Interviewer: The binder covers a mostly helical surface of an antibiotic biosynthesis monooxygenase from Pseudomonadota, where charged and nonpolar side chains lie between loops.

The target is: MQSQTLLMNVKDDFEADFVGGLPALMRETSSSPGARSVRAFRNAESANAILFVEEWESEAAFKTYIAWRTERGDMARLAQMLSKPAEITTWSTATQAVSGNARSP

The starting binder is: MSASEEFFRMFAEAHEGADPEEVISILIEQFLNRVRMILAVGKHNGDLKKAREEIEEAIRSFTRELYALAEYYDDRDIERFFKKNGLKFRRRRR

Backbone model:
């Protein structure tokens, strides 16, 4: 299992549209094969900075989802809404035995 | 096989046994959000021609996704869904 953070700095002109689309985006992402959890946070001092925290069963599952988004033109369109490139980082567990929600079959 | 076809095979497998209406509602929400984002960017750029072209592709992709989804469901699950909603299903294969 891997965690990804995605930091998106949304242009003022696109904030309303981007934030208004978050429920649909989150539902689709969390429904994607291999997605374990998806959360989104606004930066407390810059509301246009939005951090996604995601957990995926594997890097392959995450990459398959991104490839699908890319083929649809979603990633290119997203880039036009951002003031700088999205910052996507992959993380592994740094500590043992951290409590979290288990996904039920 | 395209990335979309591979994705929907995995998506259908991951949602095996789920209510088809719920799965279809997810696709509808995503399609509407995709169109909203296309229009938002087109309005910002003043490029109506590109926005129209992308919406036409979004419609084509969505239609293909619906047919692919129906192809991955068991015929009994699809028949049960259509009977529940008082509909008849006609599958198209390509």
């Amino acid at each position: 299992m891997q965690s990804q953070t995605l930091l998106m700095n949304v242009k003022d002109d696109f904030e309303a549209d981007f934030v208004g689309g978050l429920p649909a985006l989150m539902r689709e992402t969390s429904s994607s094969p291999g997605a374990r959890s998806v959360r989104a946070f606004r930066n407390a001092e810059s509301a246009n900075a939005i951090l996604f925290v995601e957990e995926w069963e594997s890097e392959a599952a995450f990459k398959t989802y991104i490839a699908w988004r890319t083929e649809r033109g979603d990633m290119a369109r997203l880039a036009q809404m951002l003031s700088k490139p999205a910052e996507i980082t992959t993380w592994s567990t740094a500590t043992q035995a951290v409590s979290g929600n288990a996904r039920s079959p | 096989m395209s990335a979309s076809e591979e994705f929907f095979r995995m998506f259908a497998e991951a949602h095996e046994g789920a209510d088809p209406e719920e799965v279809i509602s997810i696709l509808i929400e995503q399609f509407l959000n995709r169109v909203r984002m296309i229009l938002a960017v087109g309005k910002h750029n003043g490029d109506l021609k590109k926005a129209r072209e992308e919406i036409e592709e979004a419609i084509r992709s969505f239609t293909r996704e619906l047919y692919a989804l129906a192809e991955y469901y068991d015929d009994r699950d699809i028949e049960r869904f259509f009977k529940k909603n008082g509909l008849k299903f006609r599958r198209r294969r390509r």

How do they meet?

Designer: The binder's first helix lies by the target's P33 and W68, and its second runs from the target's R27 toward F14. Every structure and binding effect here is computed, not measured.

Interviewer: The first step is M10E/M37L. In the binder's first helix, M10 touches the target's P33 and T64; in its second, M37 touches the target's D17, R77 and M81. Is the variant a stronger binder?

Designer: Yes, it is predicted to be stronger, and it becomes the incumbent. E10 keeps P33, while L37 keeps D17 and M81. Leucine may fit with less loss of flexibility than methionine, but the mutations arrive together, so neither can take the credit.

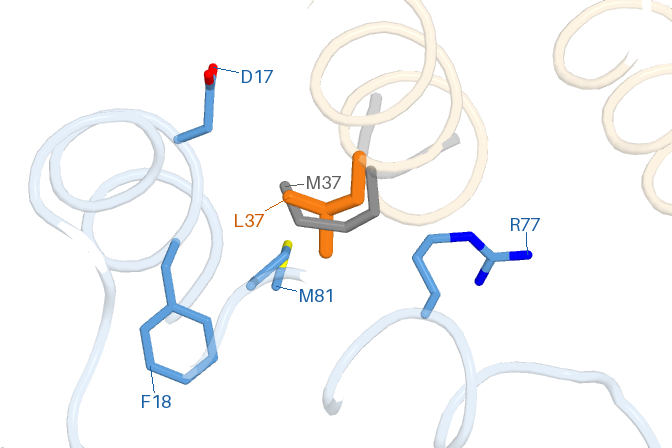
M37L near the target's D17, F18, R77 and M81, with the old side chain gray, the new one orange and target residues blue. These views use one predicted model apiece and draw its polar contacts as dashes; the text counts only contacts that most of the models share.

Interviewer: Next is Q30N, in the second helix. Q30 hydrogen-bonds to the target's E28 and touches R72. Is it an improvement on the incumbent?

Designer: No, the prediction is roughly equal, so Q30 stays. The shorter amide still touches E28 but bonds to the backbone of the target's A24, while the binder's E65 gains a salt bridge with R72. These exchanges may cancel out.

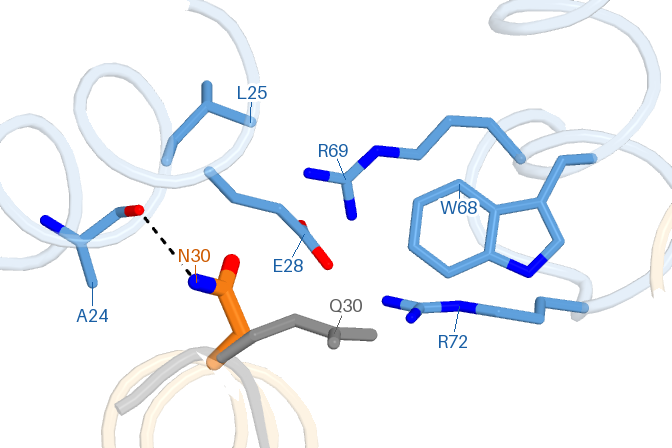
Q30N among the target's A24, L25, E28 and R72.

Interviewer: R36, also in the second helix, rests against the target's D17. How would you describe the impact of R36I?

Designer: Strongly negative in the prediction, so it is rejected. The variant cannot be placed reliably on the target, leaving no new contacts to read. Arginine may complement the acidic D17 or support the binder's own helix in a way isoleucine cannot.

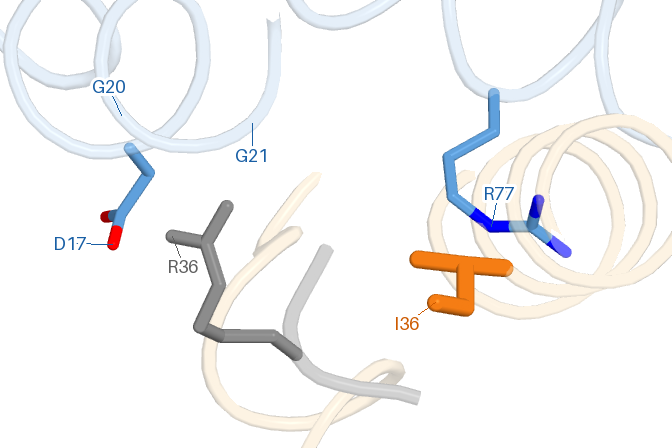
R36I, laid onto the earlier design's pose, near the target's D17, G20, G21 and R77.

Interviewer: Further along that helix, V41 sits among the target's F14, R77, Q80 and M81. Is V41I bad news for binding?

Designer: No, good news: predicted binding rises, and this is the new incumbent. I41 has the same neighbours, and its extra carbon probably fills the space better. Contacts shift elsewhere too: the binder's F8 reaches the target's W68, while its R34 loses a backbone bond to the target's R72.

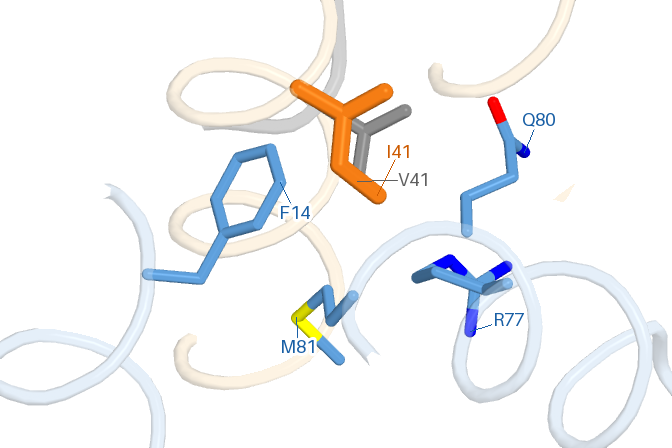
V41I among the target's F14, R77, Q80 and M81.

Interviewer: The binder's L37 touches the target's D17 and M81. Does L37N make a weaker binder?

Designer: Yes, weaker by prediction, so L37 remains. N37 keeps M81 and trades D17 for R77. Although the binder's E54 gains a salt bridge with R77, partly burying an amide beside methionine probably costs more than burying leucine.

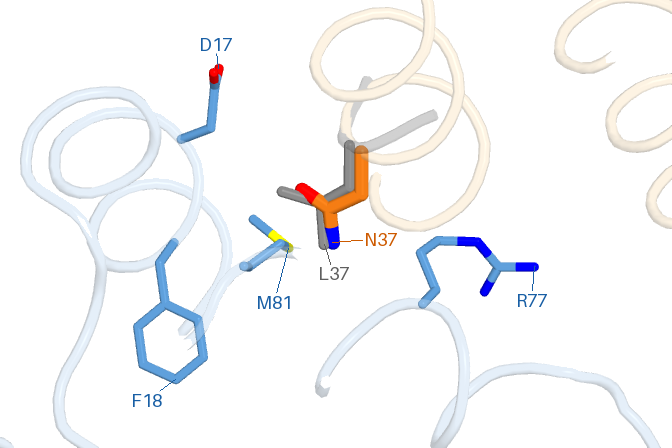
L37N beside the target's D17, F18, R77 and M81.

Interviewer: Consider Q30M/E54D. Q30 now lies against the target's L25 and E28, while E54, in the third helix, only grazes the target's R77 and Q80. Would I regret ordering it?

Designer: Probably; computed binding gets worse, and both mutations are dropped. M30 has the same partners, D54 makes no lasting contact, and the binder's N33 loses its bond to the backbone of the target's G21. Either removing the amide or shortening the acid could be responsible.

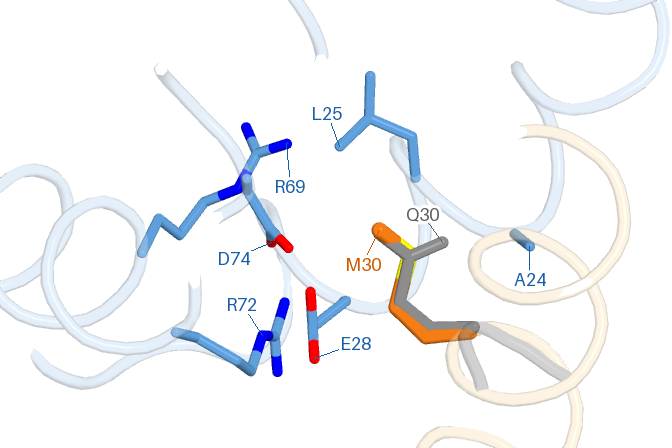
Q30M near the target's A24, L25, E28 and R72.

Interviewer: In the first helix, F8 leans on the target's W68. Is the F8K variant a stronger binder?

Designer: No, it is modelled as weaker, and the incumbent stands. K8 does not hold on to the target, and the binder's F11 slips off the target's S31. A charged side chain probably prefers water to this spot on the tryptophan.

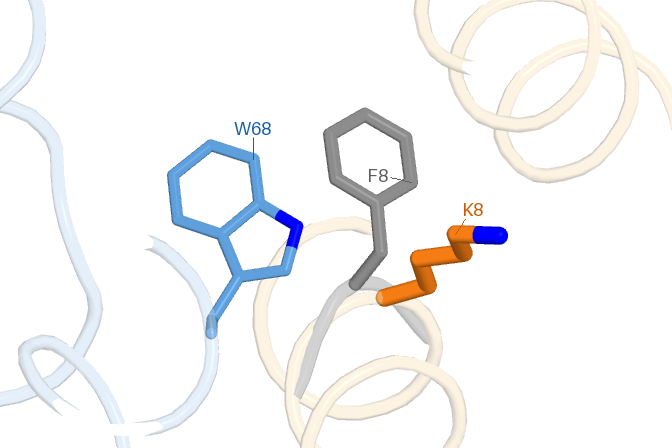
F8K beside the target's W68.

Interviewer: Its neighbour F7 nestles among the target's S32, P33, T64, Y65 and W68. Does F7W improve on the incumbent?

Designer: No, the prediction goes backward, so F7 stays. W7 keeps those partners and adds a hydrogen bond to S32, but the binder's F8 loses W68 and its F11 loses S32. The larger ring may push its neighbours out of place.

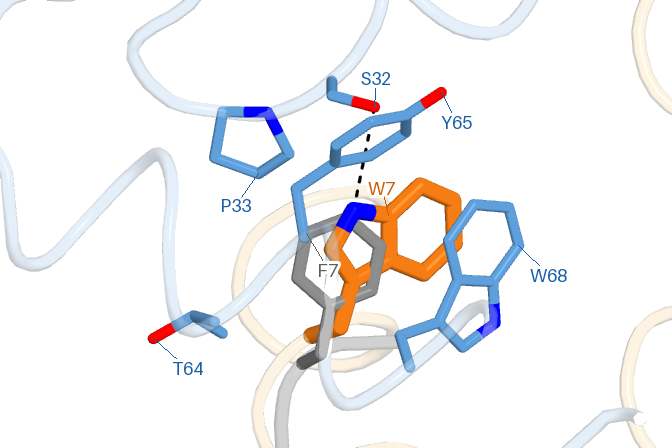
F7W among the target's S32, P33, T64, Y65 and W68.

Interviewer: I38, in the second helix, lies against the target's R77. What impact does I38L have?

Designer: Negative, most likely, and it is not kept. L38 still touches R77, so the contacts offer little explanation. Branching may matter, or the binder's R34, which now touches R77, may bring like charges too close.

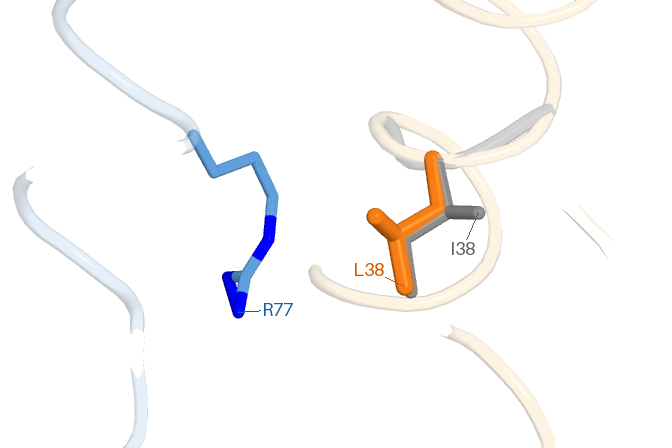
I38L beside the target's R77.

Interviewer: Near the start of the first helix, S4 touches the target's E71. Is S4R bad news?

Designer: No, the predicted news is neutral, and S4 stays. R4 makes a salt bridge and a backbone hydrogen bond with E71 and reaches the target's W68. At an exposed edge, competition from water and the cost of ordering a long side chain may offset those gains.

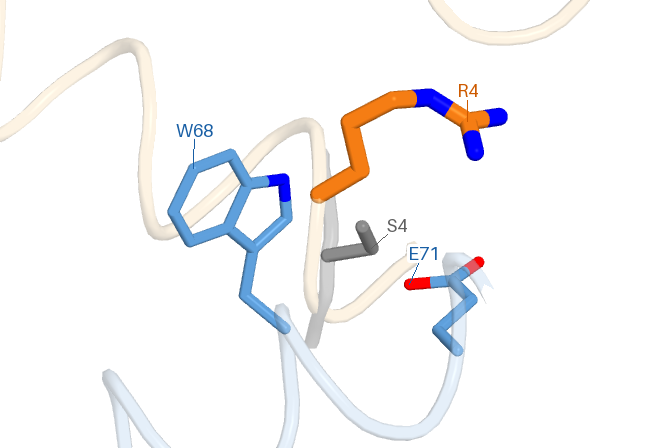
S4R near the target's W68 and E71.

Interviewer: E22, early in the second helix, makes a backbone hydrogen bond with the target's R27. Does E22A weaken the binder?

Designer: Not weaker, just equivalent in the model, so the incumbent is unchanged. A22 only brushes R27. The glutamate and its bond seem to contribute little.

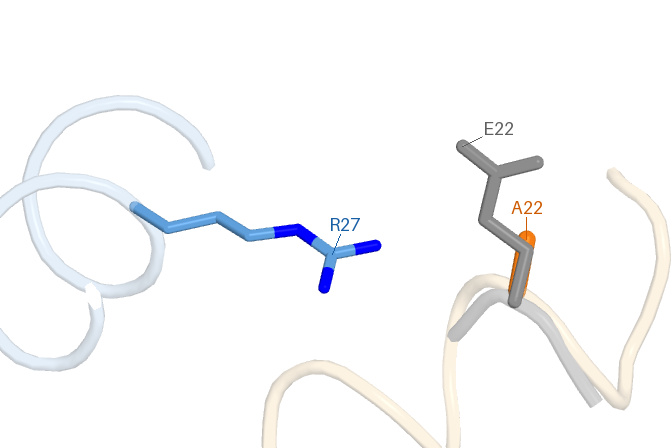
E22A beside the target's R27.

Interviewer: Back to the binder's F8, against the target's W68. Is F8M something I'd regret ordering?

Designer: No, it improves predicted binding and becomes the incumbent. M8 also rests on W68. Methionine is flexible like lysine but uncharged, so it may mould to the tryptophan better than a rigid ring while remaining comfortable out of water.

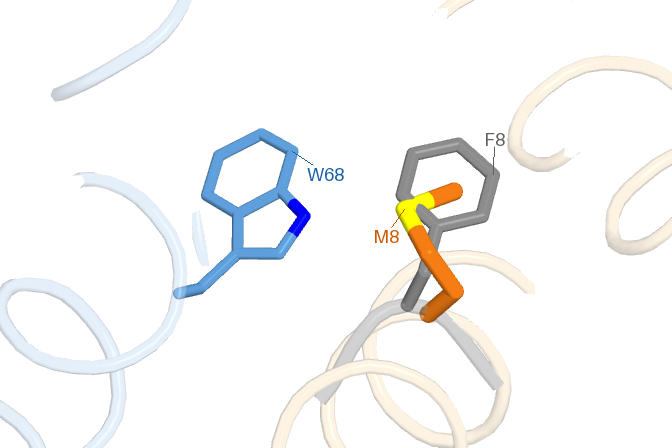
F8M beside the target's W68.

Interviewer: E29, in the second helix, forms a salt bridge with the target's R27. Does E29K bind more strongly?

Designer: No, it is expected to bind about as well, and E29 stays. K29 loses the bridge and just skims the target's A24, while the binder's L27 gains contact with the target's E28. Tolerating a charge reversal suggests that the bridge is worth little, or that other contacts compensate.

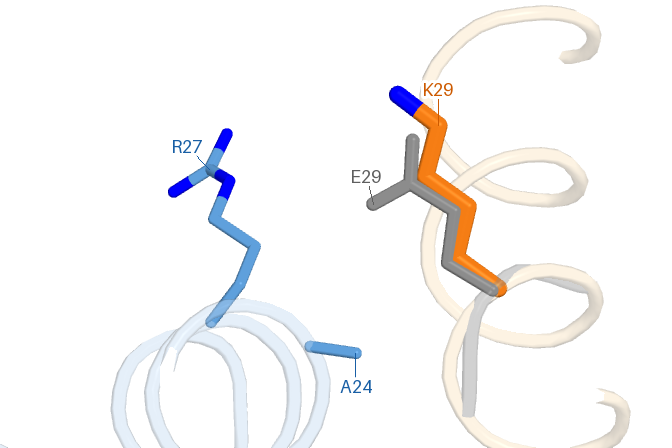
E29K near the target's A24 and R27.

Interviewer: Now A14R/S61D. A14, in the first helix, is just within reach of the target's P33; S61, in the third, touches the target's R72. Is the pair an improvement?

Designer: No, it is a predicted setback, and neither is adopted. R14 bonds to the target's backbone from S30 to S32, but D61 hardly reaches R72 despite their opposite charges. The binder's M8 also loses the target's W68. The pair may shift the binder's seating, though this step cannot say which mutation does so.

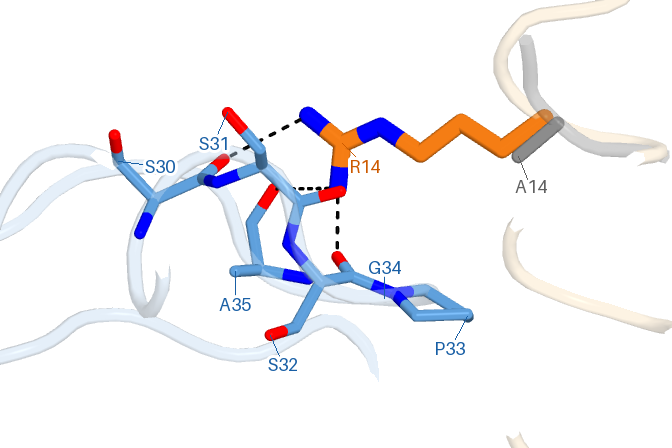
A14R along the target's S30, S31, S32 and P33.

Interviewer: And A14R alone, replacing that alanine at the fringe of the target's P33? How would you describe its impact?

Designer: Negligible, most likely, so A14 stays. R14 bonds to the target's backbone at S30, S31, S32 and A35, perhaps merely replacing water. This points to S61D, alone or in combination, as the trouble in the previous step.

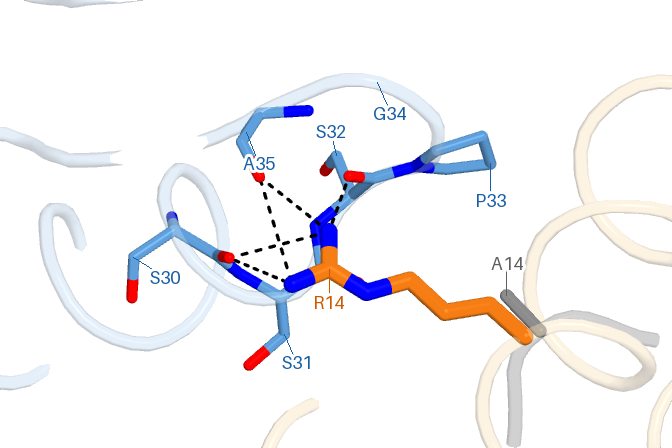
A14R beside the target's S30, S31, S32 and A35.

Interviewer: The binder's E10 touches the target's P33. Is E10A bad news for binding?

Designer: No, it is predicted to be neutral, and E10 is retained. Alanine still touches P33, suggesting that the contact needs only the base of the side chain and not its charge.

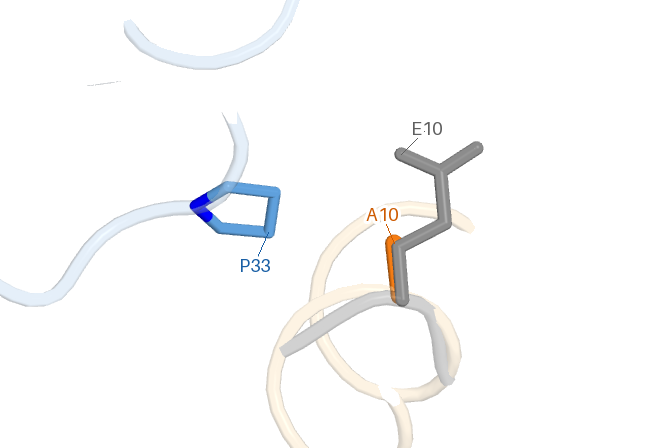
E10A beside the target's P33.

Interviewer: H44, late in the second helix, hydrogen-bonds to the target's D13 and lies against both D13 and F14. Does H44S make the binder weaker?

Designer: No, just equivalent by prediction, and H44 stays. S44 keeps F14 and gives up D13. That bond lies at the rim, where water can probably stand in for it.

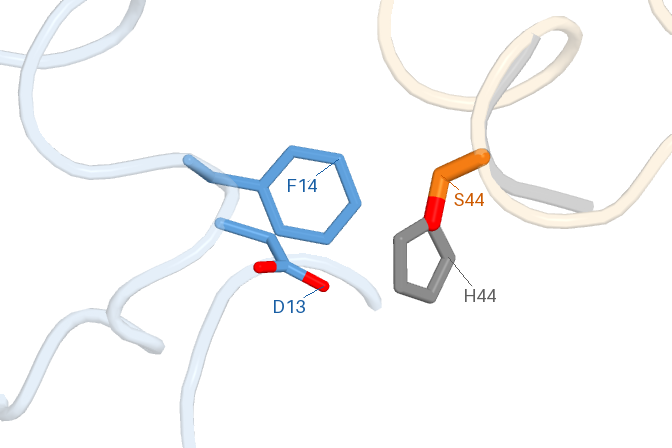
H44S near the target's D13 and F14.

Interviewer: Take A3I/A14R, both in the first helix. A3 has no persistent partner on the target, and A14 grazes the target's P33. Would I regret ordering it?

Designer: Not really; predicted binding is about unchanged, and the incumbent holds. I3 reaches the target's A67 and W68, and R14 repeats its backbone bonds. Since A14R alone is neutral, the added nonpolar contact seems to bring little either.

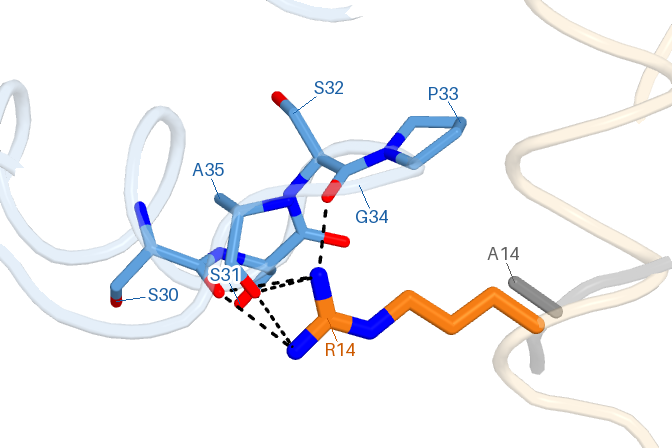
A14R next to the target's S30, S31, S32 and A35.

Interviewer: Which design comes out best overall?

Designer: The one carrying F8M/M10E/M37L/V41I. It is predicted to bind far better than the start, with a confidently modelled interface.

Its sequence is: MSASEEFMREFAEAHEGADPEEVISILIEQFLNRVRLILAIGKHNGDLKKAREEIEEAIRSFTRELYALAEYYDDRDIERFFKKNGLKFRRRRR

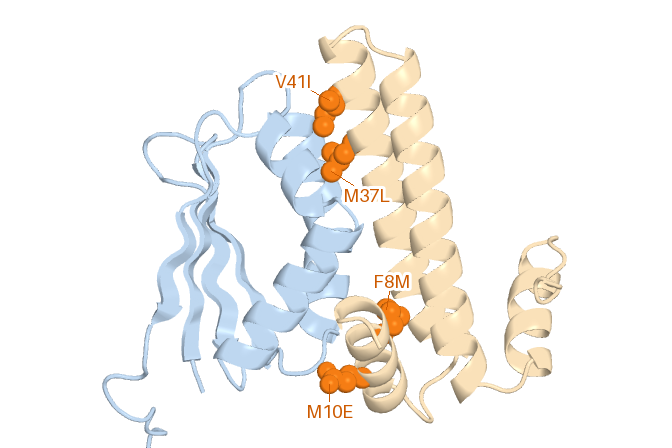
The whole final complex, with the target pale blue, the binder pale orange and side chains that differ from the start as orange spheres.

Interviewer: So what does this target want from a binder?

Designer: The predictions favor well-fitted nonpolar side chains in two patches. On the first helix, that means phenylalanine at 7, between the target's P33 and W68, and methionine at 8 against W68. On the second, it means leucine at 37 and isoleucines at 38 and 41, covering the target's F14, R77 and M81. They also favor keeping the binder's R36 beside the target's D17 and, less certainly, its S61 beside the target's R72.

Binder positions 4, 10, 14, 22, 29 and 44 tolerate the substitutions tried, and extra polar bonds there bring no clear predicted gain. The predictions argue against tryptophan at 7, lysine at 8, isoleucine at 36, asparagine at 37, leucine at 38 and the Q30M/E54D pair. Here, a side chain's fit appears to matter more than the bonds it adds.